# Side-chain recognition between a nanobody and an FHA domain-containing protein

The target is an FHA domain-containing protein from Gemmata, possibly a single domain of it.

Target sequence: MNDLEQHAVHQTIPATDPADHQPTAPAVPAVKPKLVVLRGMRIGAEYPVYEGRNVIGRFADKPVDIDLVSQESVEQIWCSRQHAVLVLDDGNVQIEDLNSLNGTWLNGVRVRAGQPRPVKPGDVVQIGTVQMRLMLV

Starting nanobody, numbered sequentially along the chain: QVQLQESGGGLVQPGGSLRLSCIASGRTSGVFFIGWFRQVPGKERTFVSGINLLQGILYYVNSVKGRFTISRDRAKNTVYLQMNSLKPEDTAVYYCAALKRSSDEFYWGQGTQVTVSS

Backbone model:
Amino acid sequence: MNDLEQHAVHQTIPATDPADHQPTAPAVPAVKPKLVVLRGMRIGAEYPVYEGRNVIGRFADKPVDIDLVSQESVEQIWCSRQHAVLVLDDGNVQIEDLNSLNGTWLNGVRVRAGQPRPVKPGDVVQIGTVQMRLMLV
Amino acid sequence: QVQLQESGGGLVQPGGSLRLSCIASGRTSGVFFIGWFRQVPGKERTFVSGINLLQGILYYVNSVKGRFTISRDRAKNTVYLQMNSLKPEDTAVYYCAALKRSSDEFYWGQGTQVTVSS
């Protein structure tokens, strides 16, 4: 299969239809966990975190829950296709690396595959070169 | 489960246009991606275009950029692929595919034939 998603897929994101970006998960939680980009090509971008597994990476042969394609240029790709997973379990967040090429860090400390780490509100997760803060509001 | 129903295929001349539709029904809660793949006889299916419904990201393979446009009508639970400036190499069976958040496998439609021939 062609690896078009790595570097050849040009993203055209409709910026004017917020209804297509709203999650379909229950709107009940008073707390909506999200990752907020601190370092990347779109600083301040928000990625909702849903209950269960949230795979972070780039679309290749299969889409991922949190796709960082807009955070890296097509010439400088450090995010792996299946880079890390963020697991939300009843308010508790953990992160685990999925054998990424360029690493996953939590507050500057390397997170390795098979060694999930708890993530607290305000913590900074780094996926390759992209840094994001976990927020619970 | 998720049921996908494609339509809009047909025969067109080079330079022509077609609009494919994919209607999703059944248990669609949790579907976060809908896209199009195409298959030429004797070859594997290849990705064409898709939409990440959580982020609103639109994906296109390089060979269709600028010619194809994917869009969504949320009210009709339908995803469209507008195909302009069609070329003979776009000839294929086009399949709609959907993926749910906790699933490793796509749900597939039955396919619709697109033939670009003079």
């Amino acid at each position: 299969m062609n690896d078009l998603e790595q570097h050849a897929v040009h993203q055209t994101i409709p910026a004017t239809d917020p209804a297509d970006h709203q999650p379909t998960a229950p709107a009940v939680p008073a707390v909506k966990p999200k990752l907020v980009v601190l370092r990347g090509m779109r600083i301040g971008a928000e990625y909702p975190v849903y209950e269960g597994r949230n795979v972070i990476g780039r679309f290749a042969d299969k889409p991922v829950d949190i796709d960082l394609v807009s955070q890296e240029s097509v010439e400088q790709i450090w995010c792996s296709r299946q880079h890390a997973v963020l697991v939300l379990d009843d308010g508790n967040v953990q992160i685990e690396d999925l054998n990424s090429l360029n690493g996953t860090w939590l507050n500057g400390v390397r997170v390795r595959a098979g060694q999930p780490r708890p993530v607290k509100p305000g913590d900074v997760v780094q996926i390759g070169t992209v840094q994001m803060r976990l927020m619970l509001v | 489960q998720v049921q996908l129903q494609e339509s809009g295929g047909g025969l067109v001349q080079p330079g022509g246009s077609l609009r494919l539709s994919c209607i999703a029904s059944g248990r669609t809660s949790g579907v976060f991606f809908i896209g199009w793949f195409r298959q030429v006889p004797g070859k594997e299916r290849t990705f064409v275009s898709g939409i990440n419904l959580l982020q609103g990201i639109l994906y296109y393979v390089n060979s269709v950029k600028g010619r194809f446009t994917i869009s969504r009508d949320r009210a009709k639970n339908t995803v469209y692929l507008q195909m302009n400036s069609l070329k003979p190499e776009d000839t294929a069976v086009y399949y709609c595919a959907a993926l749910k958040r906790s699933s490793d496998e796509f749900y597939w439609g039955q396919g619709t034939q697109v033939t670009v021939s003079s």

All structures and effects on binding described here are computational predictions, not measurements.

## Contacts of the three CDR loops

The first mutant is Phe33Leu+Asp104Ile+Phe106Tyr. In the starting binder, Phe33 of CDR1 rests on target Phe59 and Pro63. From CDR3, Phe106 meets the same proline and Asp104 forms a salt bridge with target Lys62. Summary for this mutant: a large predicted setback. No reliable binding mode emerges. Losing an aromatic ring and a charge pair could both matter, but the effects cannot be separated. The starting design remains the incumbent, the best so far.

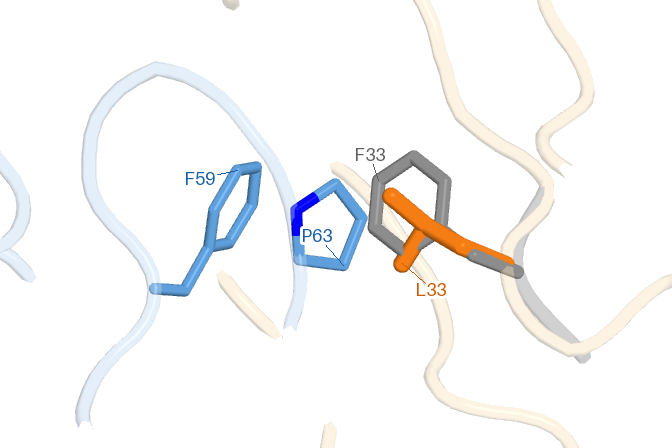
Phe33Leu laid onto the incumbent's pose, with the old side chain gray, the new one orange, and target Phe59 and Pro63 blue. Each close-up shows one of several predicted models, with close polar atoms joined by dashes; the text counts only contacts that most of the models share.

Leu54Ile alters a CDR2 residue that lies against target Tyr50. It is likely a wash and is not retained. Isoleucine keeps Tyr50 and adds target Pro48. The binder shifts, gaining contacts with target Asp3 and Leu4 while its Asn52 loses a hydrogen bond to the backbone of target Val64, so gains and losses may cancel.

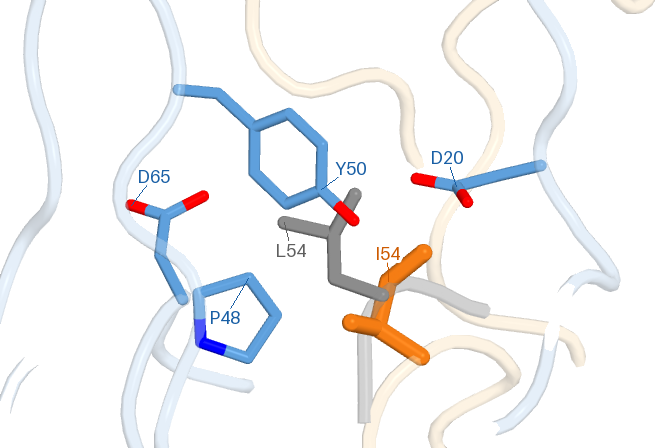
Leu54Ile beside target Asp20, Pro48, Tyr50 and Asp65.

Gln55Tyr+Ile57Thr+Phe106Lys spans CDR2 and CDR3. Binder Gln55 touches target Tyr47, Ile66 and Asp67 and hydrogen-bonds to the Asp67 backbone. Binder Ile57 meets target Asp67 and Val69, and Phe106 covers target Pro63. The combination is predicted to render the binder far less potent at binding, and it yields no dependable pose. A fitted amide and two hydrophobic side chains disappear together, and any of these losses may contribute.

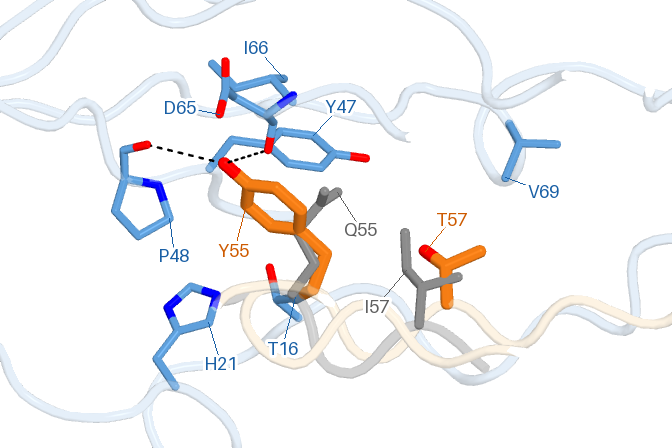
Gln55Tyr and Ile57Thr among target residues including Tyr47, Pro48, Ile66 and Val69.

Phe32Leu replaces a CDR1 ring lying along target Pro63, Val64 and Asp65. Summary for Phe32Leu: a neutral change in the prediction, leaving the incumbent in place. Leucine reaches the same residues, although a shift costs binder Asn52 its backbone hydrogen bond and binder Leu99 its contact with target Lys62. This site apparently does not require an aromatic ring.

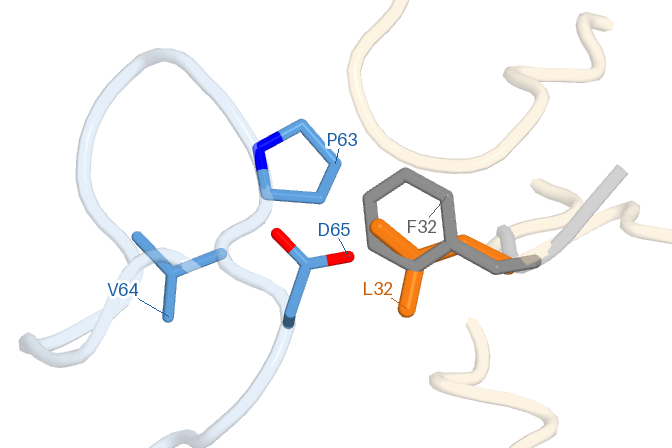
Phe32Leu against target Pro63, Val64 and Asp65.

Asn52Asp+Arg101Asn+Asp104His exchanges three polar binder residues. Asn52 bonds to the backbone of target Val64, and Asp104 pairs with target Lys62. Arg101 lies on target Tyr50, bonds to the backbone of target Glu51 and forms a salt bridge with target Asp65. This mutant is likely a major setback. It cannot be placed with confidence. Removing a positive charge and introducing a carboxylate near target Asp65 is a plausible cause.

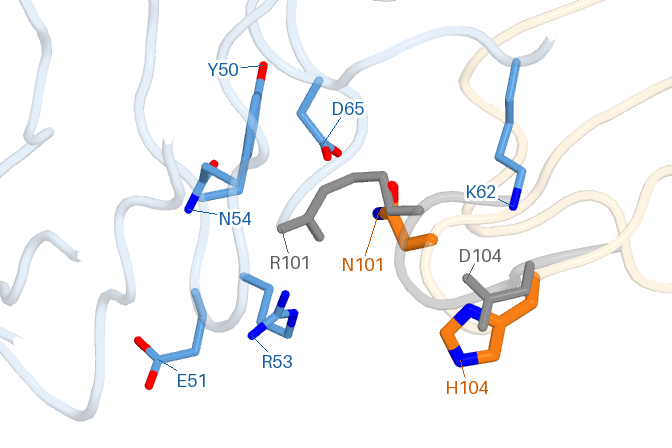
Arg101Asn and Asp104His laid onto the incumbent's pose, near target Tyr50, Glu51, Lys62 and Asp65.

In Ile57Tyr+Leu58Arg+Arg101Gly, the outgoing binder residues are Ile57, on target Asp67 and Val69; Leu58, which only grazes target Gln11 to Ile13; and Arg101, on target Tyr50, Glu51 and Asp65. These mutations are expected to render the binder much less potent at binding. No convincing complex results. Arg101 is again among the losses, which hints at its importance without isolating it.

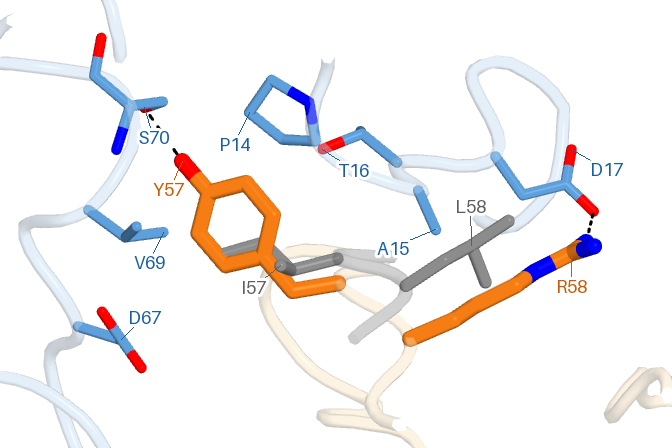
Ile57Tyr and Leu58Arg near target Pro14 to Asp17, Asp67, Val69 and Ser70.

## Around target Pro63

Phe33Thr changes only the binder ring that sits on target Phe59 and Pro63. Summary for Phe33Thr: a large computed setback. The pose becomes uncertain, and here a single mutation is responsible. Phenylalanine and proline both offer good stacking surfaces to an aromatic ring, and a short, polar threonine probably cannot span them.

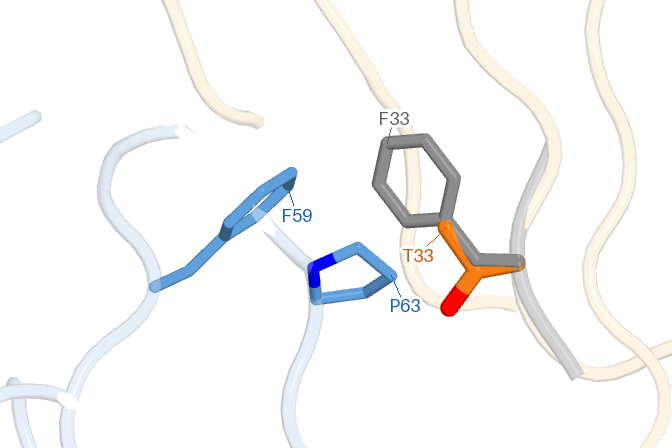
Phe33Thr facing target Phe59 and Pro63.

Leu99Phe enlarges a CDR3 side chain in contact with target Lys62 and Pro63. It is likely an improvement, and the mutant becomes the incumbent. Phenylalanine keeps both partners, while a shift in pose removes the bond from binder Arg101 to the backbone of target Glu51. A broad ring may cover the proline and the lysine's hydrocarbon stem better than leucine does.

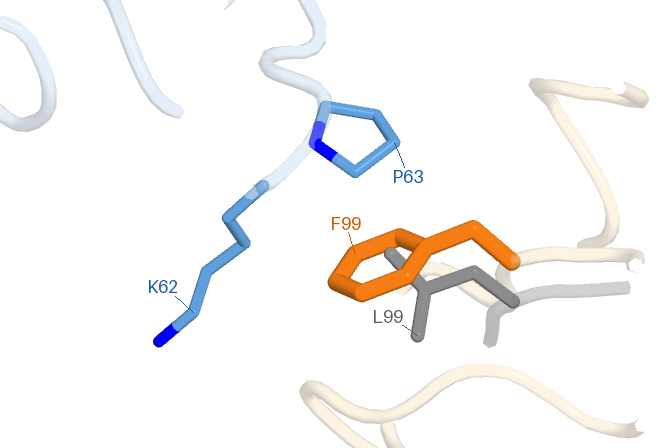
Leu99Phe against target Lys62 and Pro63.

Asn52Gln+Gly56Phe+Phe106Trp is made on this new background. Binder Asn52 bonds to the backbone of target Val64, Gly56 skims target Ile13 to Ala15, and Phe106 rests on target Pro63. The set is predicted to render the binder more potent at binding, and all three mutations are carried forward. Gln52 bonds to the backbones of both target Val64 and Asp65, Phe56 settles on target Pro14 and Ala15, and Trp106 stays on Pro63. The longer amide and the added ring surface could each help.

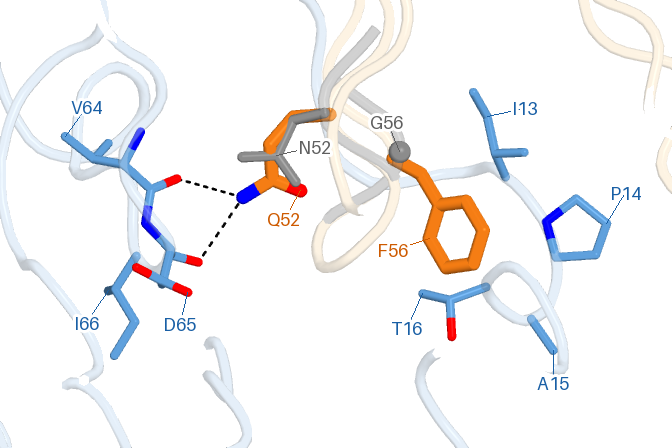
Gly56Phe and Asn52Gln with target Ile13 to Thr16 and Val64 to Ile66.

## CDR2 and its neighbors at the interface

Leu58Ser+Tyr59Gln+Phe99Leu alters binder Leu58, now against target Ile13; binder Tyr59, which touches target Phe59 and hydrogen-bonds to target Asp67; and binder Phe99, on target Lys62 and Pro63. It is likely a severe setback. No trustworthy pose remains. The return to Leu99 undoes an earlier gain, and the smaller polar residues in CDR2 may surrender further packing.

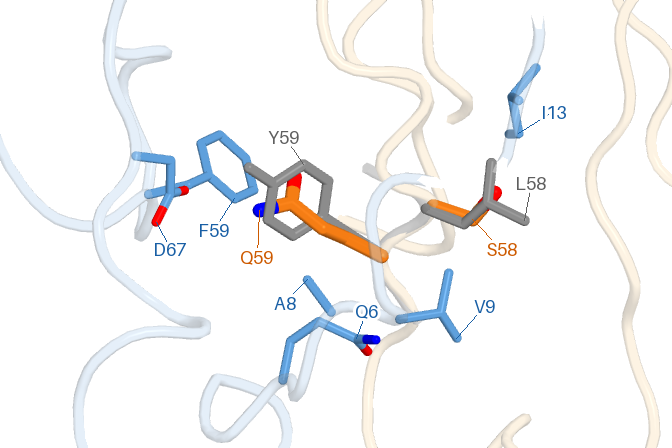
Tyr59Gln and Leu58Ser laid onto the incumbent's pose, near target Val9, Ile13, Phe59 and Asp67.

Ser29Ala+Leu53Ala+Phe56Tyr trims two binder residues without lasting target contacts and adds a hydroxyl to the ring on target Pro14 and Ala15. Summary for this mutant: a large predicted setback. None of the new residues holds a steady contact, and the binder moves. Its Gln55 leaves target Ile66 and trades its backbone bond from target Asp67 to Asp65, while its Leu54 loses Asp65. Binder Trp106 gains contacts with target Phe59 and Asp61. The alanines might alter loop shape, or the hydroxyl might fit poorly; the contacts do not identify the cause.

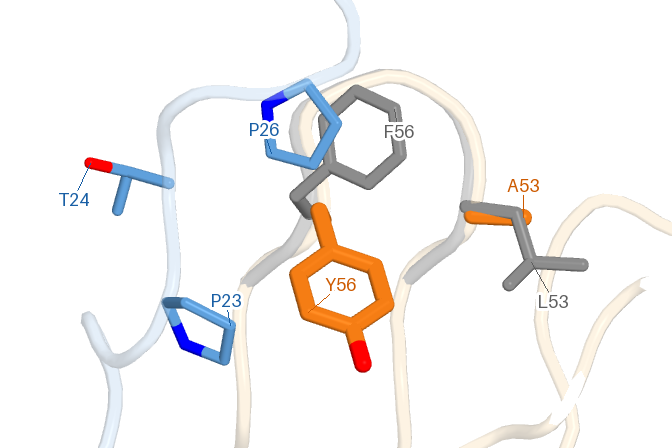
Phe56Tyr and Leu53Ala, with the incumbent laid onto the new pose, near target Pro23, Thr24 and Pro26.

Phe32Leu+Leu54Ile+Phe56Trp involves binder Phe32, along target Pro63 to Asp65; Leu54, now on target Tyr50 and Asp65; and Phe56, on target Pro14 and Ala15. It is likely a wash, so the incumbent stands. Leu32 keeps the same partners, Ile54 swaps Asp65 for target Pro48, and Trp56 only brushes the target. The first two mutations are individually neutral in the starting design, which suggests that close packing at position 56 is not essential.

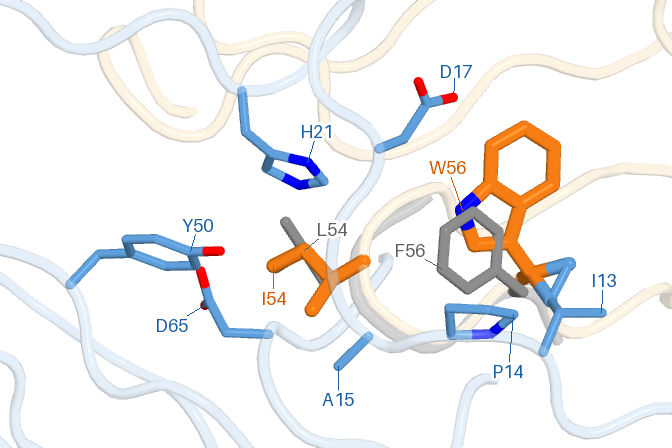
Phe56Trp and Leu54Ile with target residues including Pro14, Ala15, Asp17, Tyr50 and Asp65.

Phe32Leu+Leu54Asn+Phe56Asp starts from the same three side chains and contacts, but makes both CDR2 positions polar. It is predicted to render the binder less potent at binding. Leu32 holds its place, Asn54 keeps only target Tyr50, and Asp56 scarcely reaches target Val9. In the shifted pose, binder Asn62 bonds to target Asp3 and binder Lys65 pairs with target Glu5, but binder Arg101 loses a bond to the backbone of target Arg53. Reduced hydrophobic contact, or another carboxylate facing an acidic surface, may explain the decline.

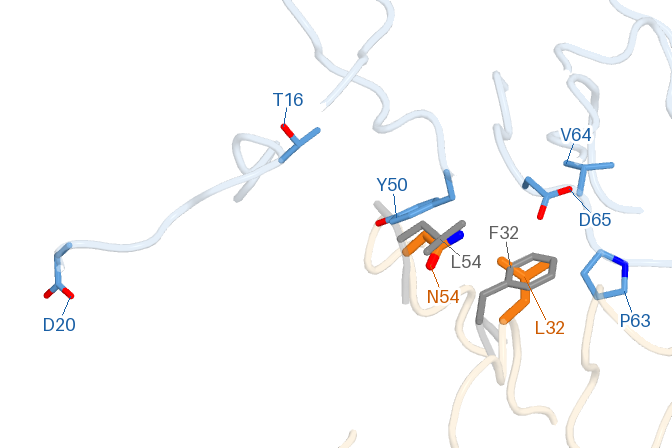
Phe32Leu and Leu54Asn near target Tyr50, Pro63, Val64 and Asp65.

Leu54Ile+Gln55Leu+Leu58Thr lies wholly within CDR2. Leu54 touches target Tyr50 and Asp65, Gln55 fits against target Tyr47, Ile66 and Asp67 with its backbone hydrogen bond, and Leu58 meets target Ile13. The mutant is likely a major setback. Ile54 keeps Tyr50 and Thr58 bonds to target Thr12, but Leu55 touches only target Pro48. As the pose moves, binder Gln52 loses its bond to target Val64 and binder Ile57 leaves target Asp67. A leucine side chain cannot hydrogen-bond, so the missing amide at position 55 is a reasonable, unproven suspect.

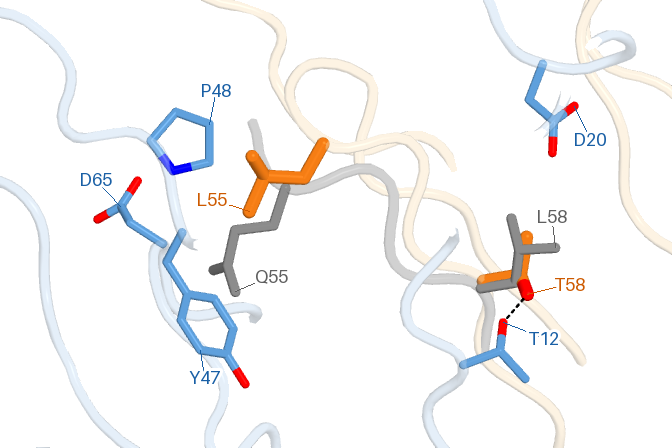
Gln55Leu and Leu58Thr, with the incumbent laid onto the new pose, near target Thr12, Tyr47, Pro48 and Asp65.

Phe56Asn alone replaces the binder ring on target Pro14 and Ala15. Summary for Phe56Asn: a predicted setback. The binder shifts, and asparagine makes only glancing contact with target Ala8. The ring probably supplies useful nonpolar surface that a small amide lacks.

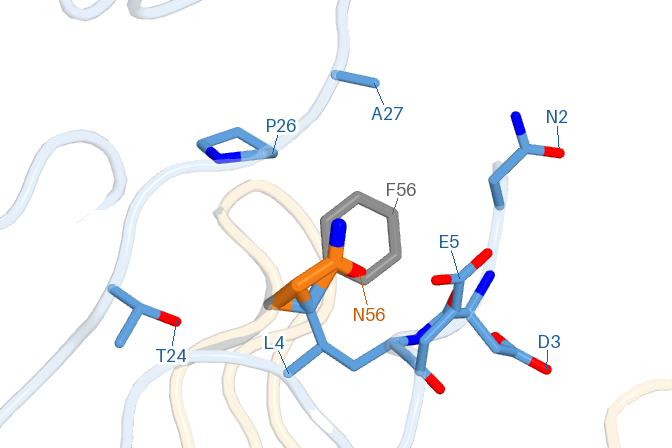
Phe56Asn, with the incumbent laid onto the new pose, near target Asn2 to Glu5, Thr24, Pro26 and Ala27.

Phe32Leu+Phe56Asn+Asp104Arg replaces the binder rings on target Pro63 to Asp65 and on target Pro14 and Ala15, and reverses the charge that pairs with target Lys62. It is predicted to render the binder more potent at binding, and it becomes the incumbent. Leu32 preserves its contacts, Asn56 lightly touches target Ile13 and Pro14, and Arg104 forms a salt bridge with target Asp65, alongside binder Arg101. Since Phe32Leu is neutral in the starting design and Phe56Asn alone is unfavorable, the new charge pair is a plausible explanation. Asp104Arg is never tested alone, however, and the gain may depend on the combination.

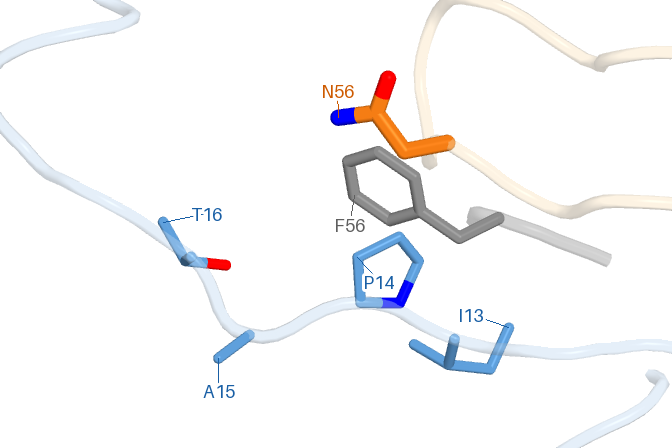
Phe56Asn beside target Ile13, Pro14, Ala15 and Thr16.

## The assembled interface

The best design overall carries Phe32Leu+Asn52Gln+Gly56Asn+Leu99Phe+Asp104Arg+Phe106Trp. Its interface is confidently modelled, and its predicted binding is far better than that of the starting nanobody.

Final sequence: QVQLQESGGGLVQPGGSLRLSCIASGRTSGVLFIGWFRQVPGKERTFVSGIQLLQNILYYVNSVKGRFTISRDRAKNTVYLQMNSLKPEDTAVYYCAAFKRSSREWYWGQGTQVTVSS

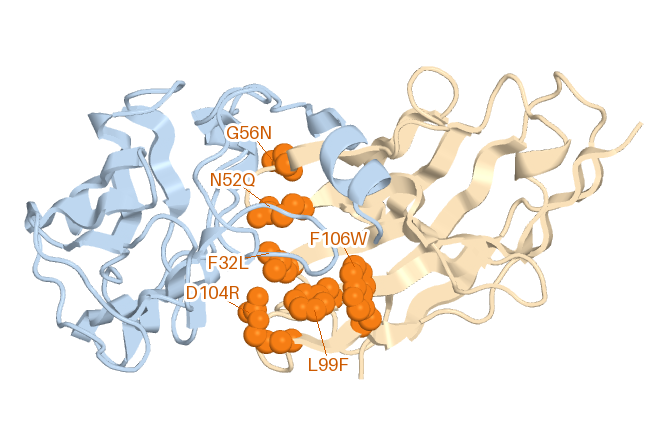
The whole final complex, with the target pale blue, the binder pale orange and the side chains that differ from the start as orange spheres.

The predictions favor a binder that wraps the target segment from Phe59 to Asp67. Aromatic rings at binder positions 33, 99 and 106 surround target Pro63, while position 32 accepts either leucine or phenylalanine. Glutamines at binder positions 52 and 55 hydrogen-bond to the target backbone, and binder Ile57 and Tyr59 engage target Asp67. Arginines at binder positions 101 and 104 complement target Asp65. The evidence is most direct for positions 32, 33 and 99, since the others in this group change only in combinations.

At the periphery, binder position 54 accepts leucine or isoleucine. Position 56 favors phenylalanine over asparagine in a direct comparison, even though the best design carries asparagine. The predictions argue against a small polar residue at position 33, and against combinations that strip the binder of Gln55, Tyr59 or Arg101.